# Designing an antibody against rare lipoprotein A

Target, rare lipoprotein A: MLKYKSIIILCALLVINANVQAKQIIHKLHGTASWYSYQKGNRSHKTASGEIFSPHKLTAAHKTLPFGTKVLVTNLDNRQSVLVTITDRGPFIKGRVVDLSKAAALKIGIKGIQKVSMQIVS

Starting Fv, with heavy (HC) and light (LC) chains each numbered sequentially: VH: QVKLVQSGAEVKKPGASVKVSCKASGYTFTDYYTAWVRQAPGQGLEWIGEIYAKRGKTNYAQKFQGRATMTADTSTSTVYMELSSLRSEDTAVYYCARMNIPRLYYAVWGQGTTVTVSS VL: DIQMTQSPSSLSASVGDRVTITCQASQDVNYVLNWYQQKPGKAPKLLIYYIKKLQSGVPSRFSGSGSGTDYTFTISSLQPEDIATYYCQQSSNLTITFGGGTKVEIK

All structures and binding effects here are inferred by computation, not observed.

## 1. HC 50 and LC 91

Does tryptophan in place of both HC Glu50 and LC Ser91 confer improved recognition of the target? No, predicted recognition worsens sharply, and the starting design remains the incumbent.

HC Glu50 forms a salt bridge with target Arg79, which LC Ser91 grazes. The mutant cannot be placed reliably on the target. Removing the arginine's charge partner while crowding it with bulky rings is a plausible cause.

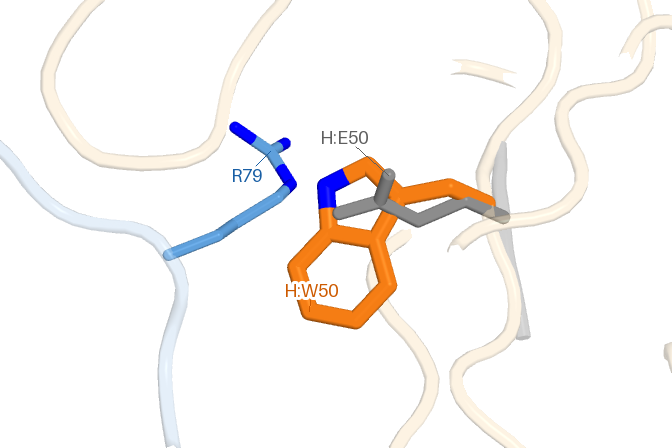
Tryptophan in place of HC Glu50 by target Arg79, overlaid on the earlier pose, with the old side chain gray, the new orange and the target blue. Dashes in these pictures mark polar contacts in a single prediction; the description keeps to bonds found in a majority of the models.

## 2. HC 103 and LC 31

How does binding shift, if at all, with glutamine in place of HC Arg103 and leucine in place of LC Tyr31? The prediction shifts downward.

LC Tyr31 rests against target Val121 and hydrogen-bonds to its backbone, whereas HC Arg103 only brushes the target. No dependable pose emerges for this mutant either. The lost tyrosine is the likelier cause, though neither mutation is tested alone.

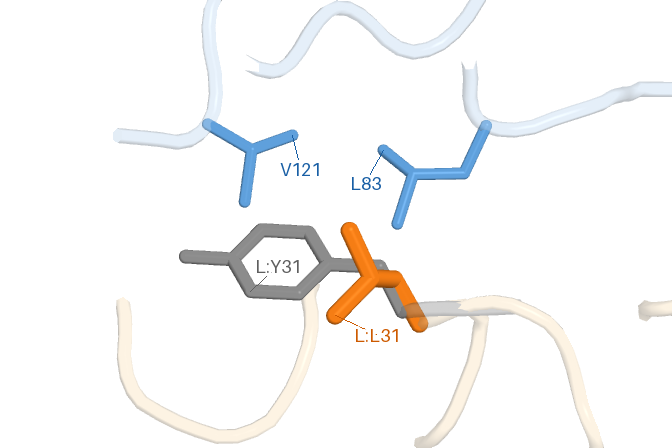
Leucine in place of LC Tyr31, with target Leu83 and Val121.

## 3. HC 33, HC 102 and LC 50

Does phenylalanine in place of both HC Tyr33 and LC Tyr50, with aspartate in place of HC Pro102, weaken or strengthen the association? It strengthens it greatly in the model, making this mutant the incumbent.

Where proline merely lay against target Ser117, HC Asp102 hydrogen-bonds to it and to target His30, a natural role for a carboxylate. HC Phe33 gives up a hydrogen bond to the target's Asp77 backbone but packs on Asn78 as well as Arg79. LC Phe50 loses its bond to target Gln119, keeps its packing there and on Leu72, and reaches Val121. Any of these mutations may contribute.

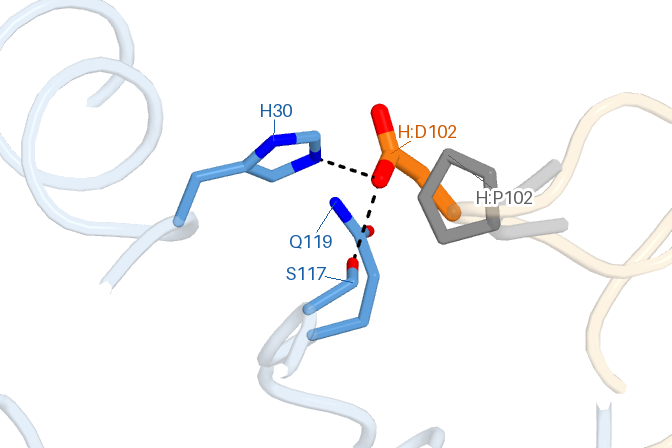
Aspartate in place of HC Pro102, with target His30, Ser117 and Gln119.

## 4. HC 33 and HC 102

Would leucine in place of HC Phe33 and threonine in place of HC Asp102 count as affinity-maturing? No, they erode predicted affinity.

HC Leu33 keeps target Arg79 but loses Asn78. HC Thr102 touches target Ser117 without the aspartate's hydrogen bonds, suggesting that a small hydroxyl side chain cannot stand in for the carboxylate.

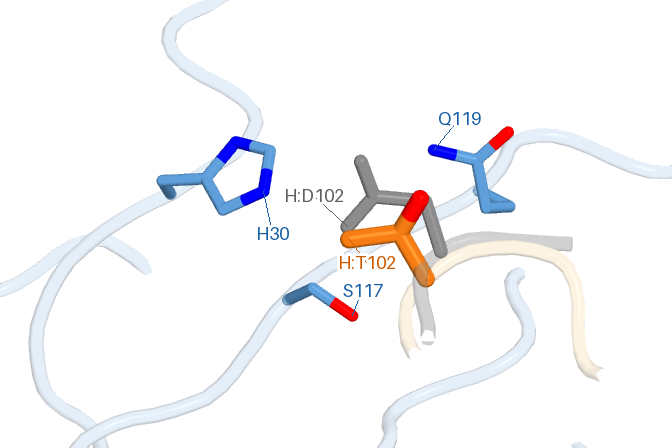
Threonine in place of HC Asp102, with target His30, Ser117 and Gln119.

## 5. HC 104 and LC 50

Is isoleucine in place of both HC Leu104 and LC Phe50 harmful or helpful? Very harmful, the prediction suggests.

LC Ile50 retains target Leu72 and Gln119 but misses Val121, perhaps for lack of a broad ring. HC 104 makes only glancing contact either way, yet other HC contacts with target Thr74, Asp77 and Asn78 vanish, hinting at a wider rearrangement.

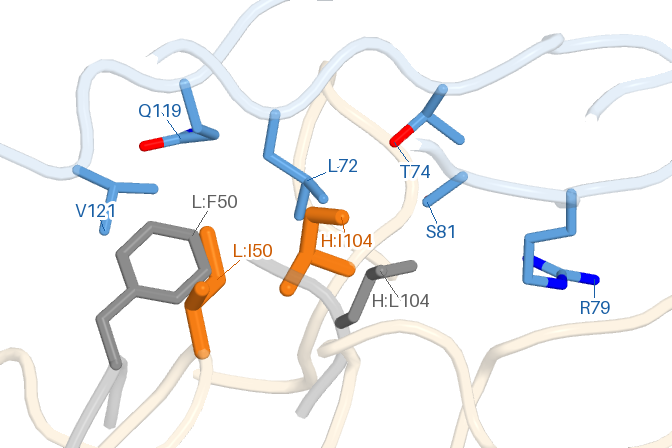
Isoleucine in place of LC Phe50 and HC Leu104, with target Leu72, Thr74, Arg79, Ser81, Gln119 and Val121.

## 6. LC 92 and LC 94

Do glycine in place of LC Ser92 and isoleucine in place of LC Leu94 improve recognition? No; predicted recognition is essentially unaffected, and the incumbent stays.

The serine only skimmed target Ser81. LC Ile94, like leucine, packs on target Gln80 and bonds to Arg79 through its own backbone, an interaction that needs no particular side chain.

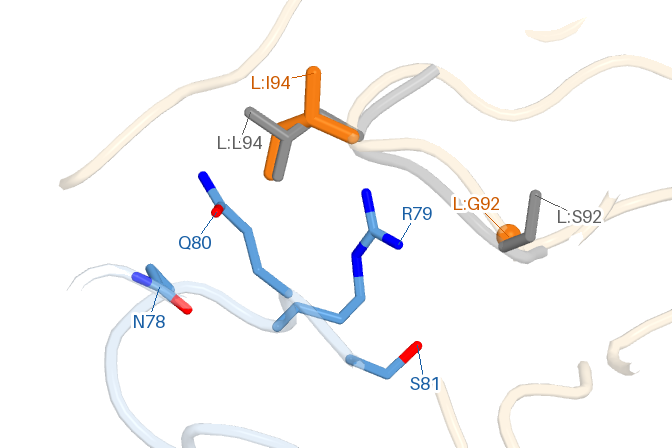
Isoleucine in place of LC Leu94 and glycine in place of LC Ser92, with target Asn78, Arg79, Gln80 and Ser81.

## 7. HC 33, LC 53 and LC 94

Which way does binding move with tyrosine in place of both HC Phe33 and LC Leu94, and arginine in place of LC Lys53? Computed binding moves downward.

HC Tyr33 regains its hydrogen bond to the target's Asp77 backbone. LC Arg53 bonds to the backbone of target Val121 as well as Ile120, and LC Tyr94 keeps the leucine's contacts. These contacts do not explain the decline: extra hydrogen bonds guarantee nothing.

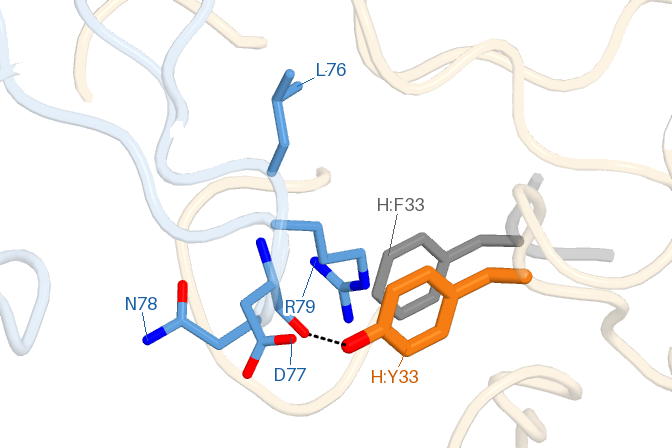
Tyrosine in place of HC Phe33, with target Leu76, Asp77, Asn78 and Arg79.

## 8. HC 52, HC 57 and LC 50

Do asparagine in place of HC Tyr52, arginine in place of HC Lys57 and tyrosine in place of LC Phe50 weaken or strengthen the association? They are predicted to weaken it severely.

HC 52 lets go of target Asp77, while HC 57 stays on Asn78. LC Tyr50 misses target Val121, as it did originally, so a hydroxyl may suit this greasy patch poorly. HC Met99 also leaves target Arg79, so the damage may be distributed.

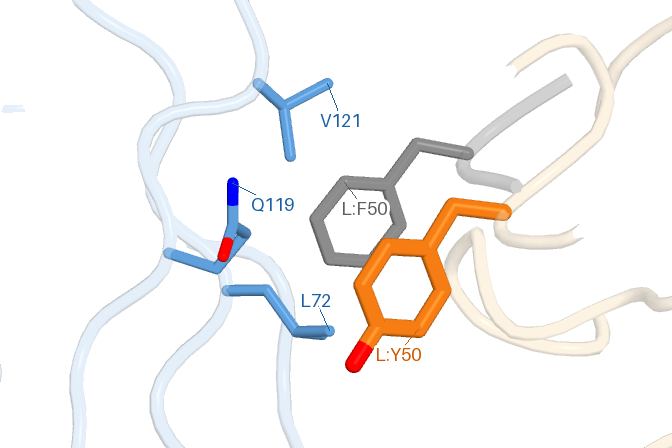
Tyrosine in place of LC Phe50, with target Leu72, Gln119 and Val121.

## 9. HC 52, LC 53 and LC 93

Would serine in place of HC Tyr52, arginine in place of LC Lys53 and glycine in place of LC Asn93 mature affinity? Yes, predicted affinity rises, and this becomes the incumbent.

HC Ser52 leaves target Asp77, LC Gly93 only grazes target Arg79 where asparagine made a backbone hydrogen bond, and LC Arg53 preserves the bond to the target's Ile120 backbone. The contacts leave the gain unexplained, but suggest that HC Tyr52 is dispensable.

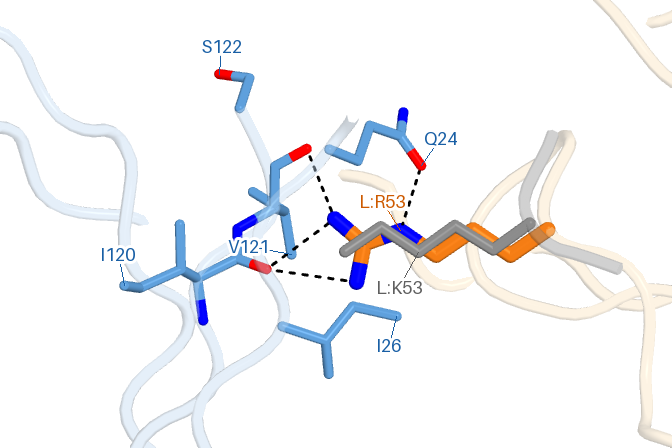
Arginine in place of LC Lys53, with target Gln24, Ile26, Ile120, Val121 and Ser122.

## 10. LC 32 and LC 53

Are isoleucine in place of LC Val32 and glutamate in place of LC Arg53 harmful or helpful? Harmful, by the model's estimate.

LC 32 sits against target Leu72 either way, but LC Glu53 loses the bond to target Ile120. That backbone probably offers a carbonyl oxygen, to which lysine and arginine can donate a hydrogen bond and a carboxylate cannot.

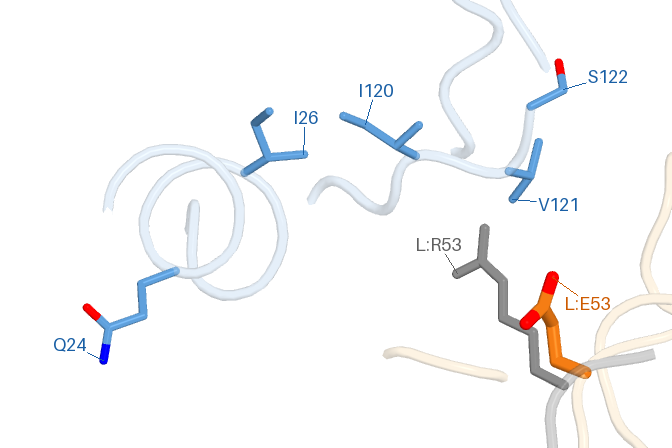
Glutamate in place of LC Arg53, with target Gln24, Ile26, Ile120, Val121 and Ser122.

## 11. HC 59, HC 104 and LC 53

Does serine in place of both HC Asn59 and HC Leu104, with threonine in place of LC Arg53, improve recognition? No, predicted recognition is far poorer.

In the incumbent, HC Leu104 packs on target Arg79 and HC Asn59 brushes it. The mutant has no trustworthy pose. Its shorter side chains may both uncover Arg79 and fall short of target Ile120.

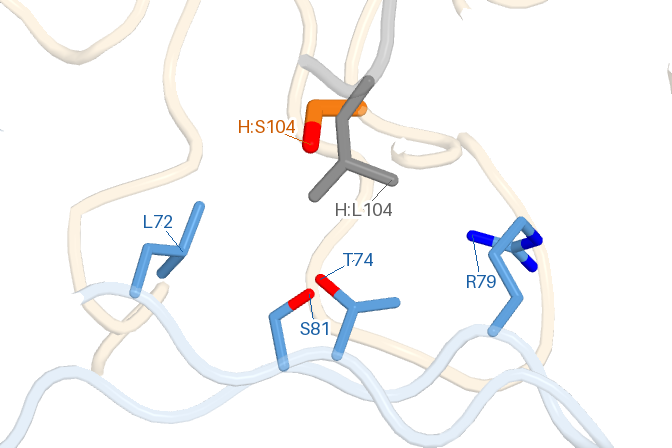
Serine in place of HC Leu104, with target Leu72, Thr74, Arg79 and Ser81.

## 12. HC 101 and HC 105

How does binding shift with leucine in place of HC Ile101 and histidine in place of HC Tyr105? It is predicted to shift upward, giving a new incumbent.

HC 101 still packs on target Leu76 and Arg79, and HC 105 makes no lasting contact before or after. Elsewhere, HC Lys57 meets target Asn78 and the LC Ser91 backbone bonds to Arg79, while HC Leu104 loses its packing there. The benefit may come indirectly, from a resettled HC loop.

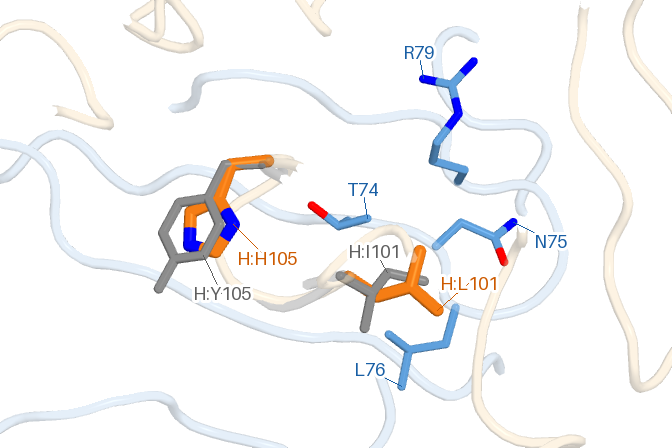
Leucine in place of HC Ile101 and histidine in place of HC Tyr105, with target Thr74, Asn75, Leu76 and Arg79.

## 13. HC 33, LC 31 and LC 94

Do proline in place of HC Phe33, glutamine in place of LC Tyr31 and methionine in place of LC Leu94 weaken or strengthen the association? They weaken the modelled association.

LC Gln31 still contacts target Leu83 and Val121, and LC Met94 keeps the backbone bond to Arg79 while adding Gln80. HC Pro33, however, abandons target Asp77, Asn78 and Arg79, making the missing aromatic ring the leading suspect.

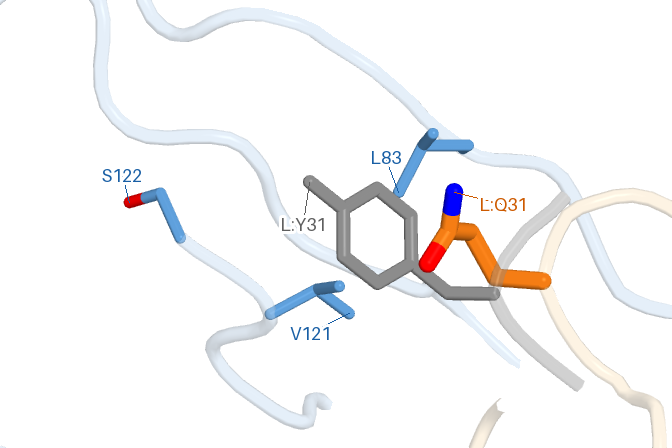
Glutamine in place of LC Tyr31, with target Leu83, Val121 and Ser122.

## 14. HC 101 and LC 53

Would phenylalanine in place of HC Leu101 and leucine in place of LC Arg53 count as affinity-maturing? No, they erode computed affinity steeply.

LC Leu53 has no side-chain donor for target Ile120. HC Phe101 keeps target Leu76 and Arg79, but other HC contacts with Asp77 and Asn78 disappear, possibly displaced by its bulk.

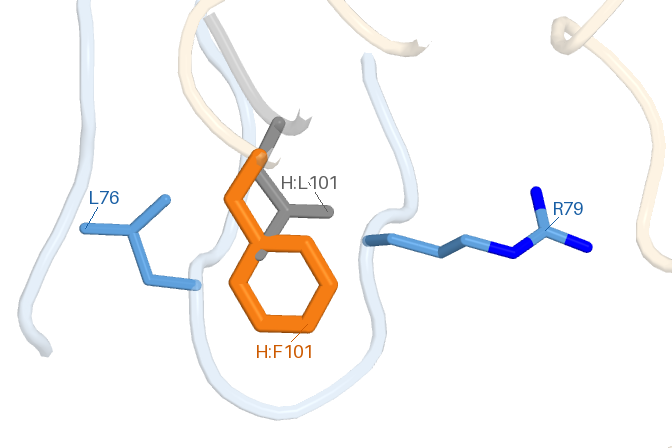
Phenylalanine in place of HC Leu101, with target Leu76 and Arg79.

## 15. LC 31, LC 50 and LC 94

Are methionine in place of LC Tyr31, glutamine in place of LC Phe50 and serine in place of LC Leu94 harmful or helpful? Harmful, according to the prediction.

LC Met31 only skims target Leu83 and Val121. LC Gln50 hydrogen-bonds to target Gln119 but gives up the ring's packing, while LC Ser94 retains the backbone bond to Arg79. A polar bond seems poor compensation for uncovering the hydrophobic patch.

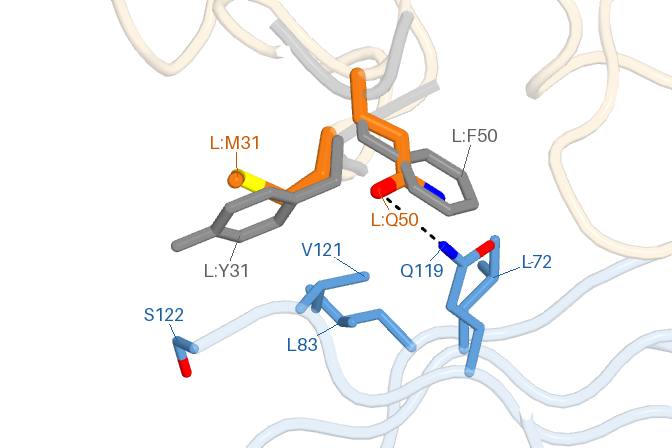
Glutamine in place of LC Phe50 and methionine in place of LC Tyr31, with target Leu72, Leu83, Gln119, Val121 and Ser122.

## What the target favors

The best design is mutant 12, which also carries the mutations of mutants 3 and 9. It is predicted to bind far better than the start, with a confidently modelled interface.

Final sequence: VH: QVKLVQSGAEVKKPGASVKVSCKASGYTFTDYFTAWVRQAPGQGLEWIGEISAKRGKTNYAQKFQGRATMTADTSTSTVYMELSSLRSEDTAVYYCARMNLDRLHYAVWGQGTTVTVSS VL: DIQMTQSPSSLSASVGDRVTITCQASQDVNYVLNWYQQKPGKAPKLLIYFIKRLQSGVPSRFSGSGSGTDYTFTISSLQPEDIATYYCQQSSGLTITFGGGTKVEIK

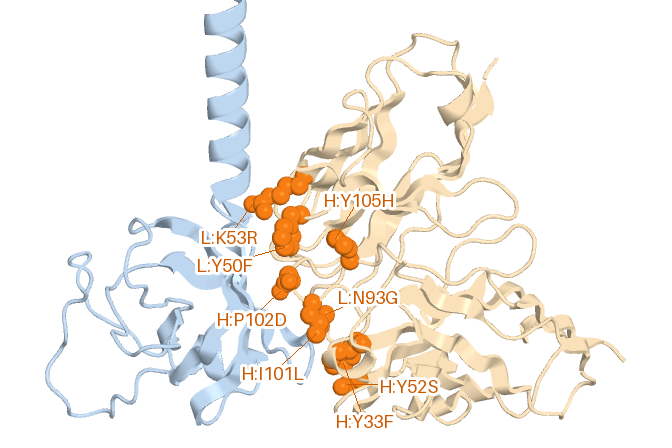
The final complex, with the target pale blue, the binder pale orange and side chains that differ from the start as orange spheres.

Because mutations came in groups, individual preferences are inferences. The predictions favor enclosing target Arg79 with an acidic partner at HC Glu50, nonpolar packing from HC Phe33, HC Met99, HC Leu101 and LC Ile96, and backbone hydrogen bonds from LC 91, 93 and 94. Nearby, HC Arg55 pairs with target Asp77.

On the target's Leu72, Leu83 and Val121 patch, they favor aromatic rings at LC Phe50 and LC Tyr31, supported by LC Val32. They also favor a carboxylate at HC 102 for target His30 and Ser117, and a long, positive donor at LC 53 for the target's Ile120 backbone.

They argue against crowding Arg79 or removing its salt bridge, giving up the rings at HC 33, LC 31 or LC 50, placing acidic, short or nonpolar side chains at LC 53, and trading packing for an extra hydrogen bond.